# Substitutions in an antibody Fv designed against SdhE

Target, the FAD assembly factor SdhE from Alphaproteobacteria: MSFNSLKKTIKYRVSYSGTKETDILYKRYFINQLDKFNQKDLEDIESLLNQFSDNEIYNFLTSKVIIPLEFKRIFNKILNEK

Starting Fv: VH: EVKLVESGGGLVKPGGSLKLSCAASGFTSSDAMASWVRQTPEKRLEWVATIFLEDGSIYSLDSVKGRFTFFRDNARNTLYLQMSSLRSEDTAMYFCSRFVSGEITDYWGQGTLVTVSS VL: DVLMTQTPLSLPVGLGDQASISCRSSQSPKSPILRNLLEWYLQKPGQSPKLLIYKVSNRISGVPDRFSGSGSGTDFTLKISRVEAEDLGVYYCFQPGEDPDTFGGGTKLEIK

A model of the two together, with the target as the first chain:
């Protein structure tokens, strides 16, 4: 899948959170930061979105649940808003 | 009250140009996606473009790339569709729509008719 | 492009009957995160389309529970358990997030 198509796919998927609280976090951490992610980062985000529910991801983003080791790299990059 | 209103449709010859508007009112900044969808005379629906309002990125049909330009005026809360090099197959009712994830609902305008005919 | 094929094209029903509409995609989405994003729209006579179902089975706010969506992969179904007059119109399935996004050809639900 092309870089641009994967961006569209991710944006579309994170637009279906169903709660205002999760929408705020998805805009902040995914949509507003997509330009800093390379192809590998987008693939890791795709894996994250495929493996976890919106509620689980919300709990990771708000530090309510410890991030699984295999996703630590991409979560560190997501949470670093530079 | 949340409302979308399309305008700018009309009768135009092949090769001509039109500029469509989609004026929005009552929406908050939490909107995720806006779309242009057209309905042919045969009543088939065709997706034309999606605009992600948060970052302004645009995705459209290959067949309209280079002919249709999509842009927005945030101050007027209006999306625009500039059409050029119009063809008879572009004849349709053009709708704009928005999906609002936090409300779990969509909004559509009434449509604006574009007729491309000799 | 993904082709969305709906059957039947026309579905005459009596009020109170069950209706079932099928949507089949020509291929699975390239990304696994799009597999279950299929949508159903209703366009009532003289109106714009309106979203009924998102993510295969989730009803939009205000849509009654007599509407249910199901399916996975390439085969999807919309069921209406007890058709009412307000349900009449044309139903479209839609596969979003691909390149391009595509609608089905429509199914007209009408009085028998």
């Amino acid at each position: 899948m092309s870089f641009n198509s994967l961006k569209k796919t991710i944006k579309y998927r994170v637009s279906y959170s169903g709660t205002k609280e999760t929408d705020i976090l998805y805009k902040r951490y995914f949509i507003n930061q997509l330009d800093k992610f390379n192809q590998k980062d987008l693939e890791d985000i795709e894996s994250l979105l495929n493996q976890f529910s919106d509620n689980e991801i919300y709990n990771f983003l708000t530090s309510k649940v410890i991030i699984p080791l295999e996703f630590k790299r991409i979560f560190n990059k997501i949470l670093n808003e530079k | 009250e949340v409302k979308l209103v399309e305008s700018g449709g009309g009768l135009v010859k092949p090769g001509g140009s039109l500029k469509l508007s989609c004026a929005a009112s009552g929406f908050t900044s939490s909107d995720a996606m806006a779309s242009w969808v057209r309905q042919t005379p045969e009543k088939r629906l065709e997706w034309v473009a999606t605009i992600f309002l948060e970052d302004g990125s645009i995705y459209s049909l290959d067949s309209v790339k280079g002919r249709f330009t999509f842009f927005r005026d945030n101050a007027r809360n209006t999306l625009y569709l500039q059409m050029s090099s119009l063809r008879s197959e572009d004849t349709a009712m053009y709708f704009c729509s928005r999906f609002v994830s936090g409300e779990i609902t969509d909004y559509w305008g009434q449509g604006t008719l574009v007729t491309v005919s000799s | 492009d993904v082709l969305m094929t709906q059957t039947p094209l026309s579905l005459p029903v009596g009020l109170g009957d069950q209706a079932s509409i099928s949507c089949r995609s020509s291929q699975s989405p390239k990304s696994p995160i799009l597999r279950n994003l299929l949508e159903w729209y209703l366009q009532k006579p003289g109106q714009s389309p309106k979203l009924l179902i998102y993510k295969v089975s989730n009803r939009i706010s205000g849509v009654p529970d007599r509407f249910s969506g199901s399916g996975s992969g390439t085969d999807f179904t919309l069921k209406i358990s007890r058709v009412e007059a307000e349900d009449l119109g044309v139903y479209y399935c839609f596969q979003p997030g691909e390149d391009p996004d595509t609608f089905g050809g429509g199914t007209k639900l009408e009085i028998k």

The site is mostly helical, taking in target residues from Asn4 to Ser15, Lys20 to Asn32 and Glu46 to Asn50, plus loop residues Met1, Tyr16, Gly18 and Thr19. Numbering is sequential along each chain, without an antibody scheme. Every structure and binding effect here is computed, not measured. The baseline is the best design so far.

## Trial 1: light-chain aspartate 99 to asparagine

The Asn99 variant versus the baseline: predicted binding is about the same. Light-chain Asp99 only grazes target Ser5 and Lys8, while the neutral amide hydrogen-bonds to Lys8 without evident benefit. Aspartate stays.

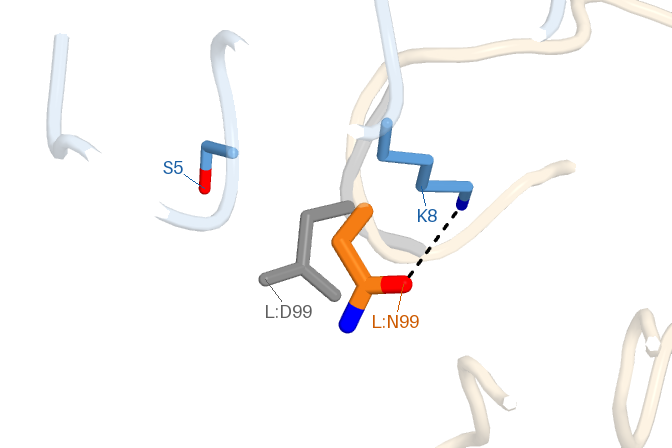
Light-chain aspartate 99 to asparagine, with the old side chain gray, the new one orange, and target Ser5 and Lys8 blue. Only one of the repeated predictions is pictured each time, with dashes for its possible hydrogen bonds; a bond that most other predictions lack is treated as absent in the text.

## Trial 2: heavy-chain methionine 33 to phenylalanine

Phe33 yields a binder predicted to grip more firmly than the baseline. Methionine lies against target Tyr12 and Tyr16; phenylalanine keeps both and adds Ser15. A rigid aromatic ring probably fits this tyrosine surface better, although heavy-chain Ser101 and Gly102 each lose a hydrogen bond. Phe33 is carried forward.

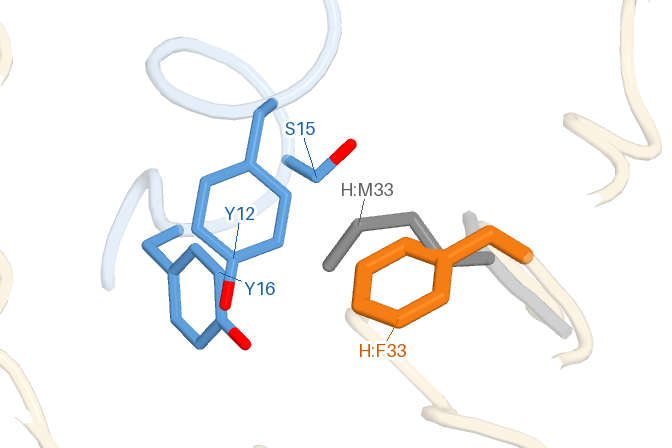
Heavy-chain methionine 33 to phenylalanine, with target Tyr12, Ser15 and Tyr16.

## Trial 3: heavy-chain phenylalanine 33 to asparagine

Flag on Asn33: a predicted affinity loss. The small polar amide gives up both target tyrosines and only brushes Ser15, suggesting that this position needs hydrophobic bulk. Phenylalanine stays.

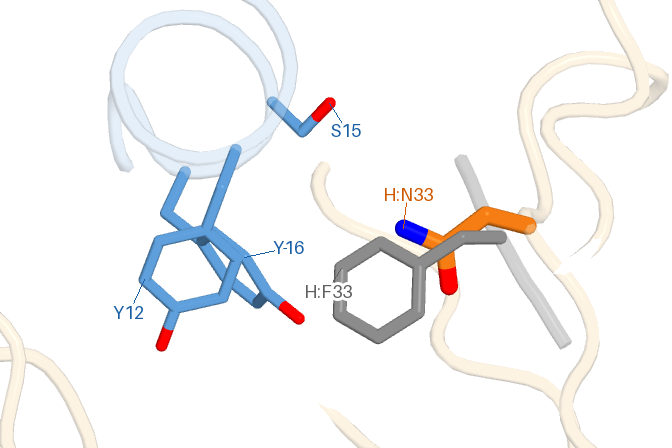
Heavy-chain phenylalanine 33 to asparagine, with target Tyr12, Ser15 and Tyr16.

## Trial 4: light-chain phenylalanine 94 to histidine

Here is the call for His94: modelled binding is flat. Neither ring touches the target consistently, which may explain the tolerance despite small contact shifts elsewhere. The baseline stands.

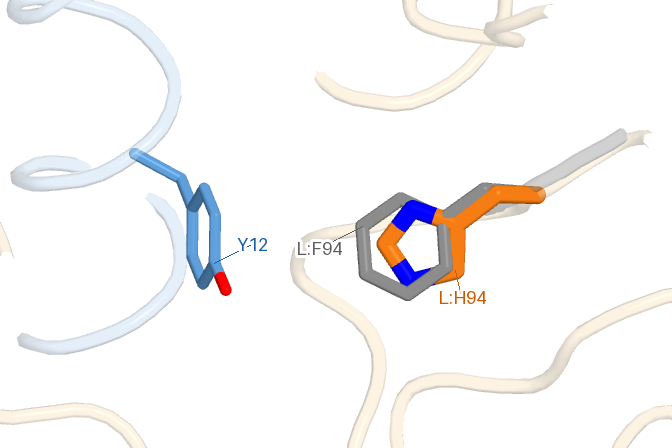
Light-chain phenylalanine 94 to histidine, with target Tyr12.

## Trial 5: heavy-chain aspartate 31 to serine, phenylalanine 99 to leucine and threonine 105 to serine

Set against the baseline, this triple variant is predicted to bind tighter. Its direct contacts hardly change: position 31 still skims target Lys27, 99 still rests on target Tyr16, and 105 has no lasting contact.

Elsewhere, heavy-chain Gly102 gains backbone hydrogen bonds with target Gly18 and Thr19, while a few contacts go, including the salt bridge from light-chain Asp99 to target Lys8. CDR-H3 may settle better against the target loop, but no single substitution can take the credit. All three are carried forward.

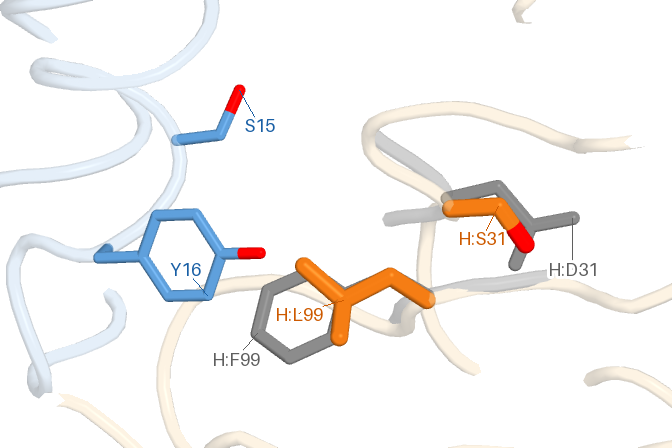
Heavy-chain phenylalanine 99 to leucine and aspartate 31 to serine, with target Ser15 and Tyr16.

## Trial 6: light-chain lysine 55 to asparagine

Asn55 gives a binder expected to hold just as firmly as the baseline. Lysine touches target Tyr16 and hydrogen-bonds to its backbone; the shorter asparagine does neither. New heavy-chain packing, including Ile104 against target Gly18, may compensate. Lysine stays.

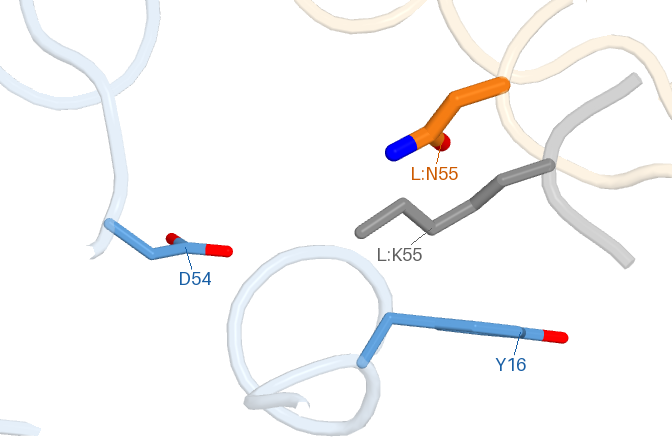
Light-chain lysine 55 to asparagine, with target Tyr16 and Asp54.

## Trial 7: light-chain arginine 35 to histidine

Flag on His35: little predicted change in affinity. Arginine's hydrogen bond to target Asn50 disappears, and histidine finds no stable partner. That bond seems dispensable, or is offset elsewhere. Arginine stays.

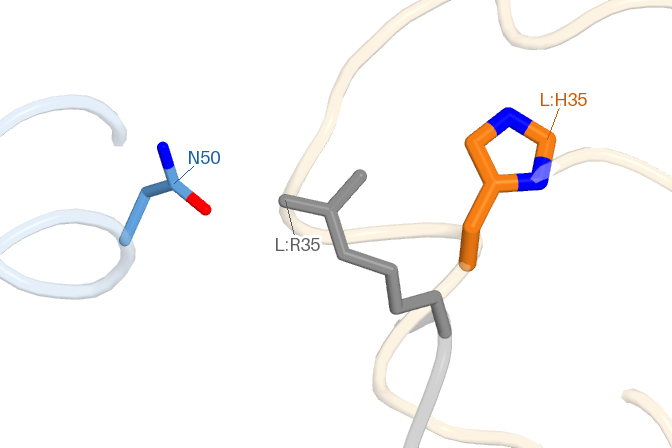
Light-chain arginine 35 to histidine, with target Asn50.

## Trial 8: heavy-chain leucine 99 to phenylalanine, valine 100 to glycine and serine 105 to threonine

The call for these three substitutions: computed binding is level. Either residue at 99 meets target Tyr16, and positions 100 and 105 make no regular contact before or after. Undoing two of trial 5's substitutions without cost hints that heavy-chain Ser31 matters, but Gly100 confounds the comparison. The baseline stands.

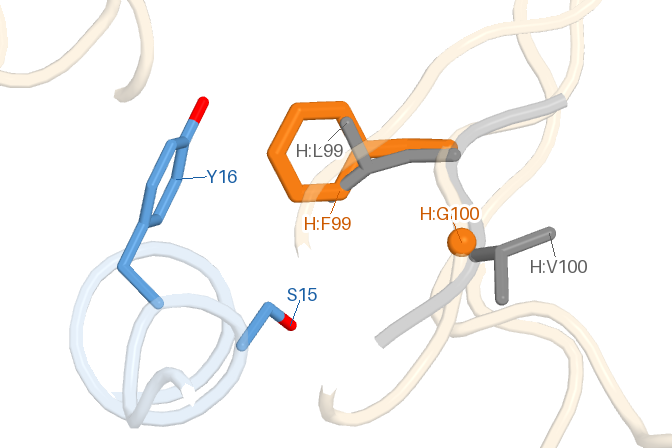
Heavy-chain leucine 99 to phenylalanine and valine 100 to glycine, with target Ser15 and Tyr16.

## Trial 9: heavy-chain serine 101 to arginine

The Arg101 variant versus the baseline: predicted binding is weaker. Serine hydrogen-bonds to target Asp23; arginine forms a salt bridge there and also bonds to the backbone of target Val14. However, heavy-chain Ser30 and Glu54 lose hydrogen bonds to target Lys27 and Asn32, respectively. Accommodating the long, charged side chain may cost more than the salt bridge returns. Serine stays.

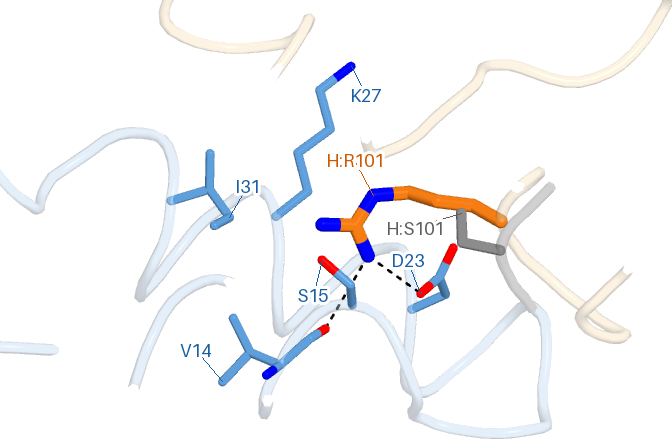
Heavy-chain serine 101 to arginine, with target Val14, Asp23 and Lys27.

## Trial 10: light-chain leucine 37 to valine and aspartate 101 to phenylalanine

This pair yields a binder predicted to grip far less firmly than the baseline. The shorter valine loses leucine's packing against target Tyr12 and Arg13. Light-chain Phe101 still touches target Tyr12, but cannot replace aspartate's hydrogen bond to it or its salt bridge with target Lys8. Either loss could account for the drop, and neither substitution is kept.

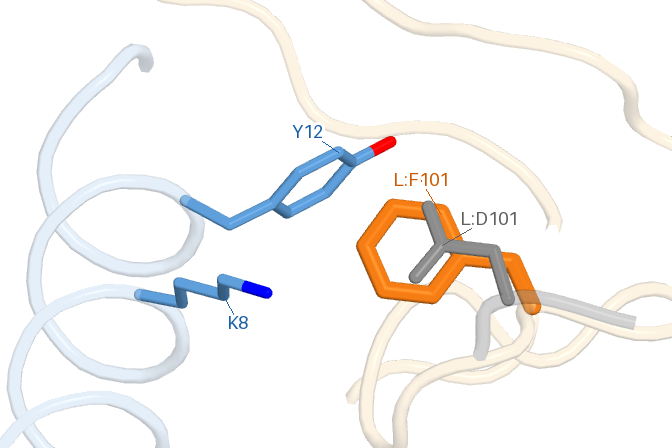
Light-chain aspartate 101 to phenylalanine, with target Lys8 and Tyr12.

## Trial 11: heavy-chain serine 31 to tyrosine and leucine 99 to serine

Flag on Tyr31 with Ser99: a large predicted affinity loss. Where heavy-chain Ser31 scarcely reaches target Lys27, tyrosine presses against target Ser15, Asp23, Lys27 and Ile31 and hydrogen-bonds to the Val14 backbone. Heavy-chain Ser99, meanwhile, loses leucine's contact with target Tyr16.

Uncovering Tyr16 may be costly, or the bulky new tyrosine may push the Fv into a poorer fit; this trial cannot separate them. Both substitutions are dropped.

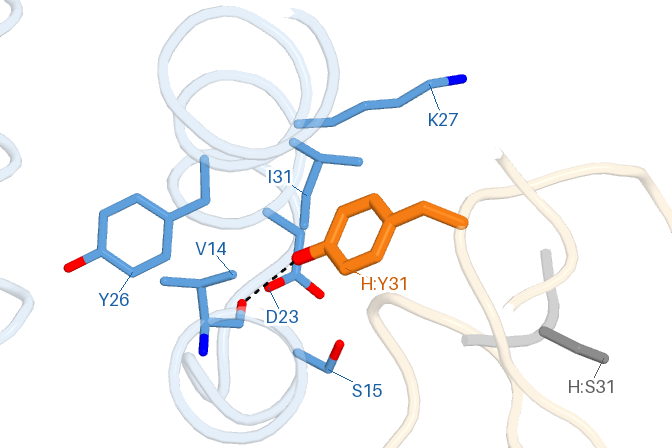
Heavy-chain serine 31 to tyrosine, with the old binder laid onto the new pose beside target Val14, Ser15, Asp23, Lys27 and Ile31.

## Trial 12: light-chain leucine 37 to phenylalanine and proline 96 to methionine

Here is the call for Phe37 with Met96: predicted binding is up. Position 37 keeps target Arg13 and trades Tyr12 for Tyr16. Methionine keeps proline's contact with target Tyr12 and also reaches Tyr16, while light-chain Leu34 gains target Tyr12 and Arg13. The larger hydrophobic side chains plausibly enclose the tyrosines more fully, though their separate shares are unknown. Both are carried forward.

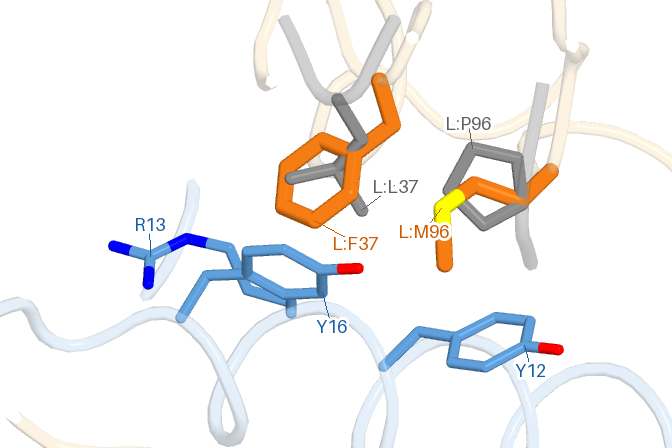
Light-chain leucine 37 to phenylalanine and proline 96 to methionine, with target Tyr12, Arg13 and Tyr16.

## Trial 13: heavy-chain threonine 50 to methionine and light-chain isoleucine 33 to glutamate

Compared with the baseline, this double variant is predicted to bind more weakly. Heavy-chain Met50 still touches target Tyr12 but lacks threonine's hydrogen bond to it. Light-chain Ile33 nestles among target Thr9, Ile10, Arg13, Glu46, Leu49 and Asn50; glutamate loses Thr9, Ile10 and Leu49. A carboxylate probably suits this partly hydrophobic pocket poorly, but the missing hydrogen bond may also count. Neither substitution is kept.

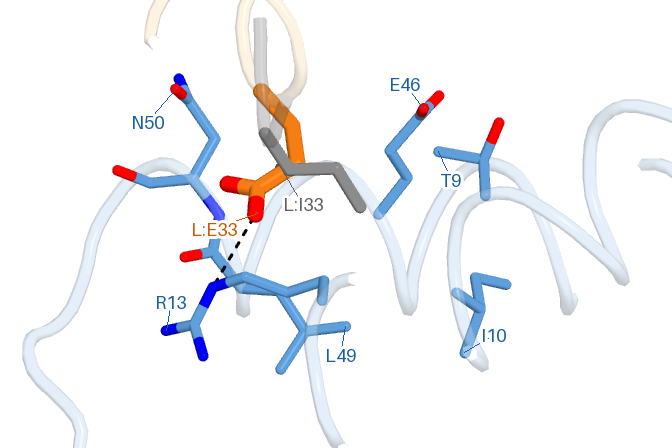
Light-chain isoleucine 33 to glutamate, with target Thr9, Ile10, Arg13, Glu46, Leu49 and Asn50.

## Trial 14: heavy-chain serine 101 to histidine

His101 produces a binder modelled to grip about as firmly as the baseline. It preserves the hydrogen bond to target Asp23 and adds packing there, while heavy-chain Glu54 loses target Ile31 and Asn32. As with arginine, a larger residue seems to trade one contact for another, here evenly. Serine stays.

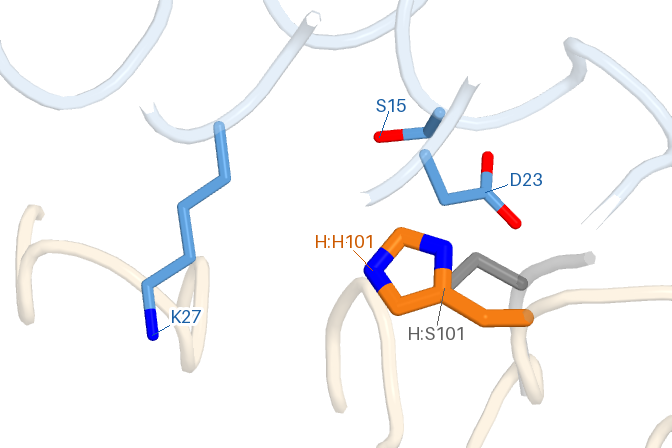
Heavy-chain serine 101 to histidine, with target Ser15, Asp23 and Lys27.

## Trial 15: light-chain glutamate 39 to aspartate

Flag on Asp39: predicted affinity is essentially unchanged. One methylene shorter, aspartate loses the hydrogen bond to target Tyr16 and only just reaches it, so that bond appears to add little. Glutamate stays.

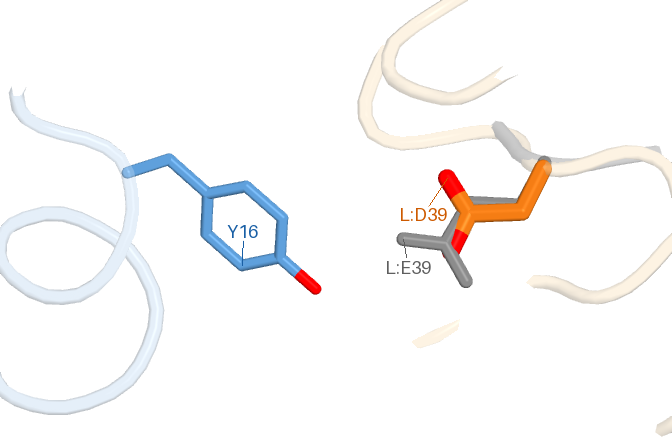
Light-chain glutamate 39 to aspartate, with target Tyr16.

## Trial 16: heavy-chain phenylalanine 33 to glycine

The call for Gly33: computed binding is down. Removing the side chain removes its packing against target Tyr12, Ser15 and Tyr16. New CDR-H3 hydrogen bonds apparently cannot make up for it, consistent with the asparagine result. Phenylalanine stays.

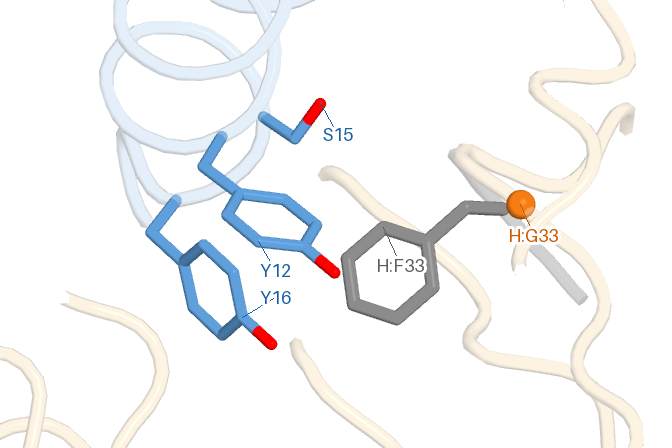
Heavy-chain phenylalanine 33 to glycine, with target Tyr12, Ser15 and Tyr16.

## Trial 17: light-chain methionine 96 to phenylalanine

The Phe96 variant versus the baseline: they are predicted to bind about equally. Both side chains span target Tyr12 and Tyr16, suggesting that hydrophobic reach matters more here than aromaticity. Methionine stays.

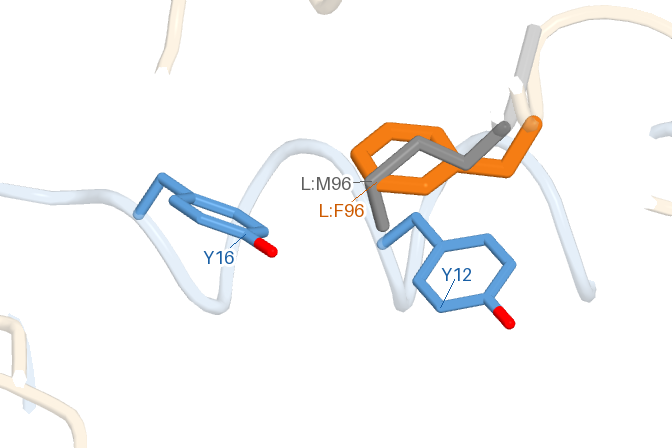
Light-chain methionine 96 to phenylalanine, with target Tyr12 and Tyr16.

## The final design

The best design comes from trial 12: VH: EVKLVESGGGLVKPGGSLKLSCAASGFTSSSAFASWVRQTPEKRLEWVATIFLEDGSIYSLDSVKGRFTFFRDNARNTLYLQMSSLRSEDTAMYFCSRLVSGEISDYWGQGTLVTVSS VL: DVLMTQTPLSLPVGLGDQASISCRSSQSPKSPILRNFLEWYLQKPGQSPKLLIYKVSNRISGVPDRFSGSGSGTDFTLKISRVEAEDLGVYYCFQMGEDPDTFGGGTKLEIK

It carries heavy-chain Ser31, Phe33, Leu99 and Ser105 with light-chain Phe37 and Met96. It is predicted to bind far better than the start, and its interface is modelled with confidence.

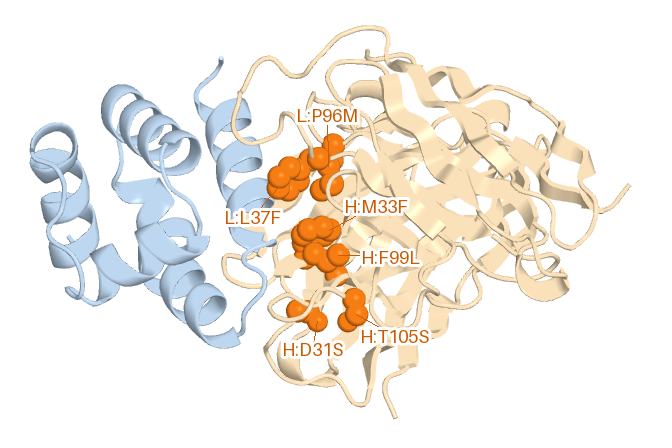
The final complex, with the target pale blue, the binder pale orange and side chains that differ from the start as orange spheres.

## What SdhE wants from a binder

The predictions favor hydrophobic cover for target Tyr12 and Tyr16. The clearest case is phenylalanine at heavy-chain 33. Light-chain Phe37 paired with methionine or phenylalanine at 96 also fits, as does leucine or phenylalanine at heavy-chain 99.

Around that core, they favor keeping light-chain Ile33 in its pocket, light-chain Asp101 beside target Lys8 and Tyr12, and heavy-chain Thr50 bonded to target Tyr12, although this evidence comes from paired substitutions. Serine at heavy-chain 101 is enough to engage target Asp23.

They disfavor asparagine or glycine at heavy-chain 33, arginine at heavy-chain 101, and combinations that shrink light-chain 37 or heavy-chain 99 out of reach of the tyrosines. Extra contacts elsewhere do not reliably improve predicted binding, especially when existing packing is lost.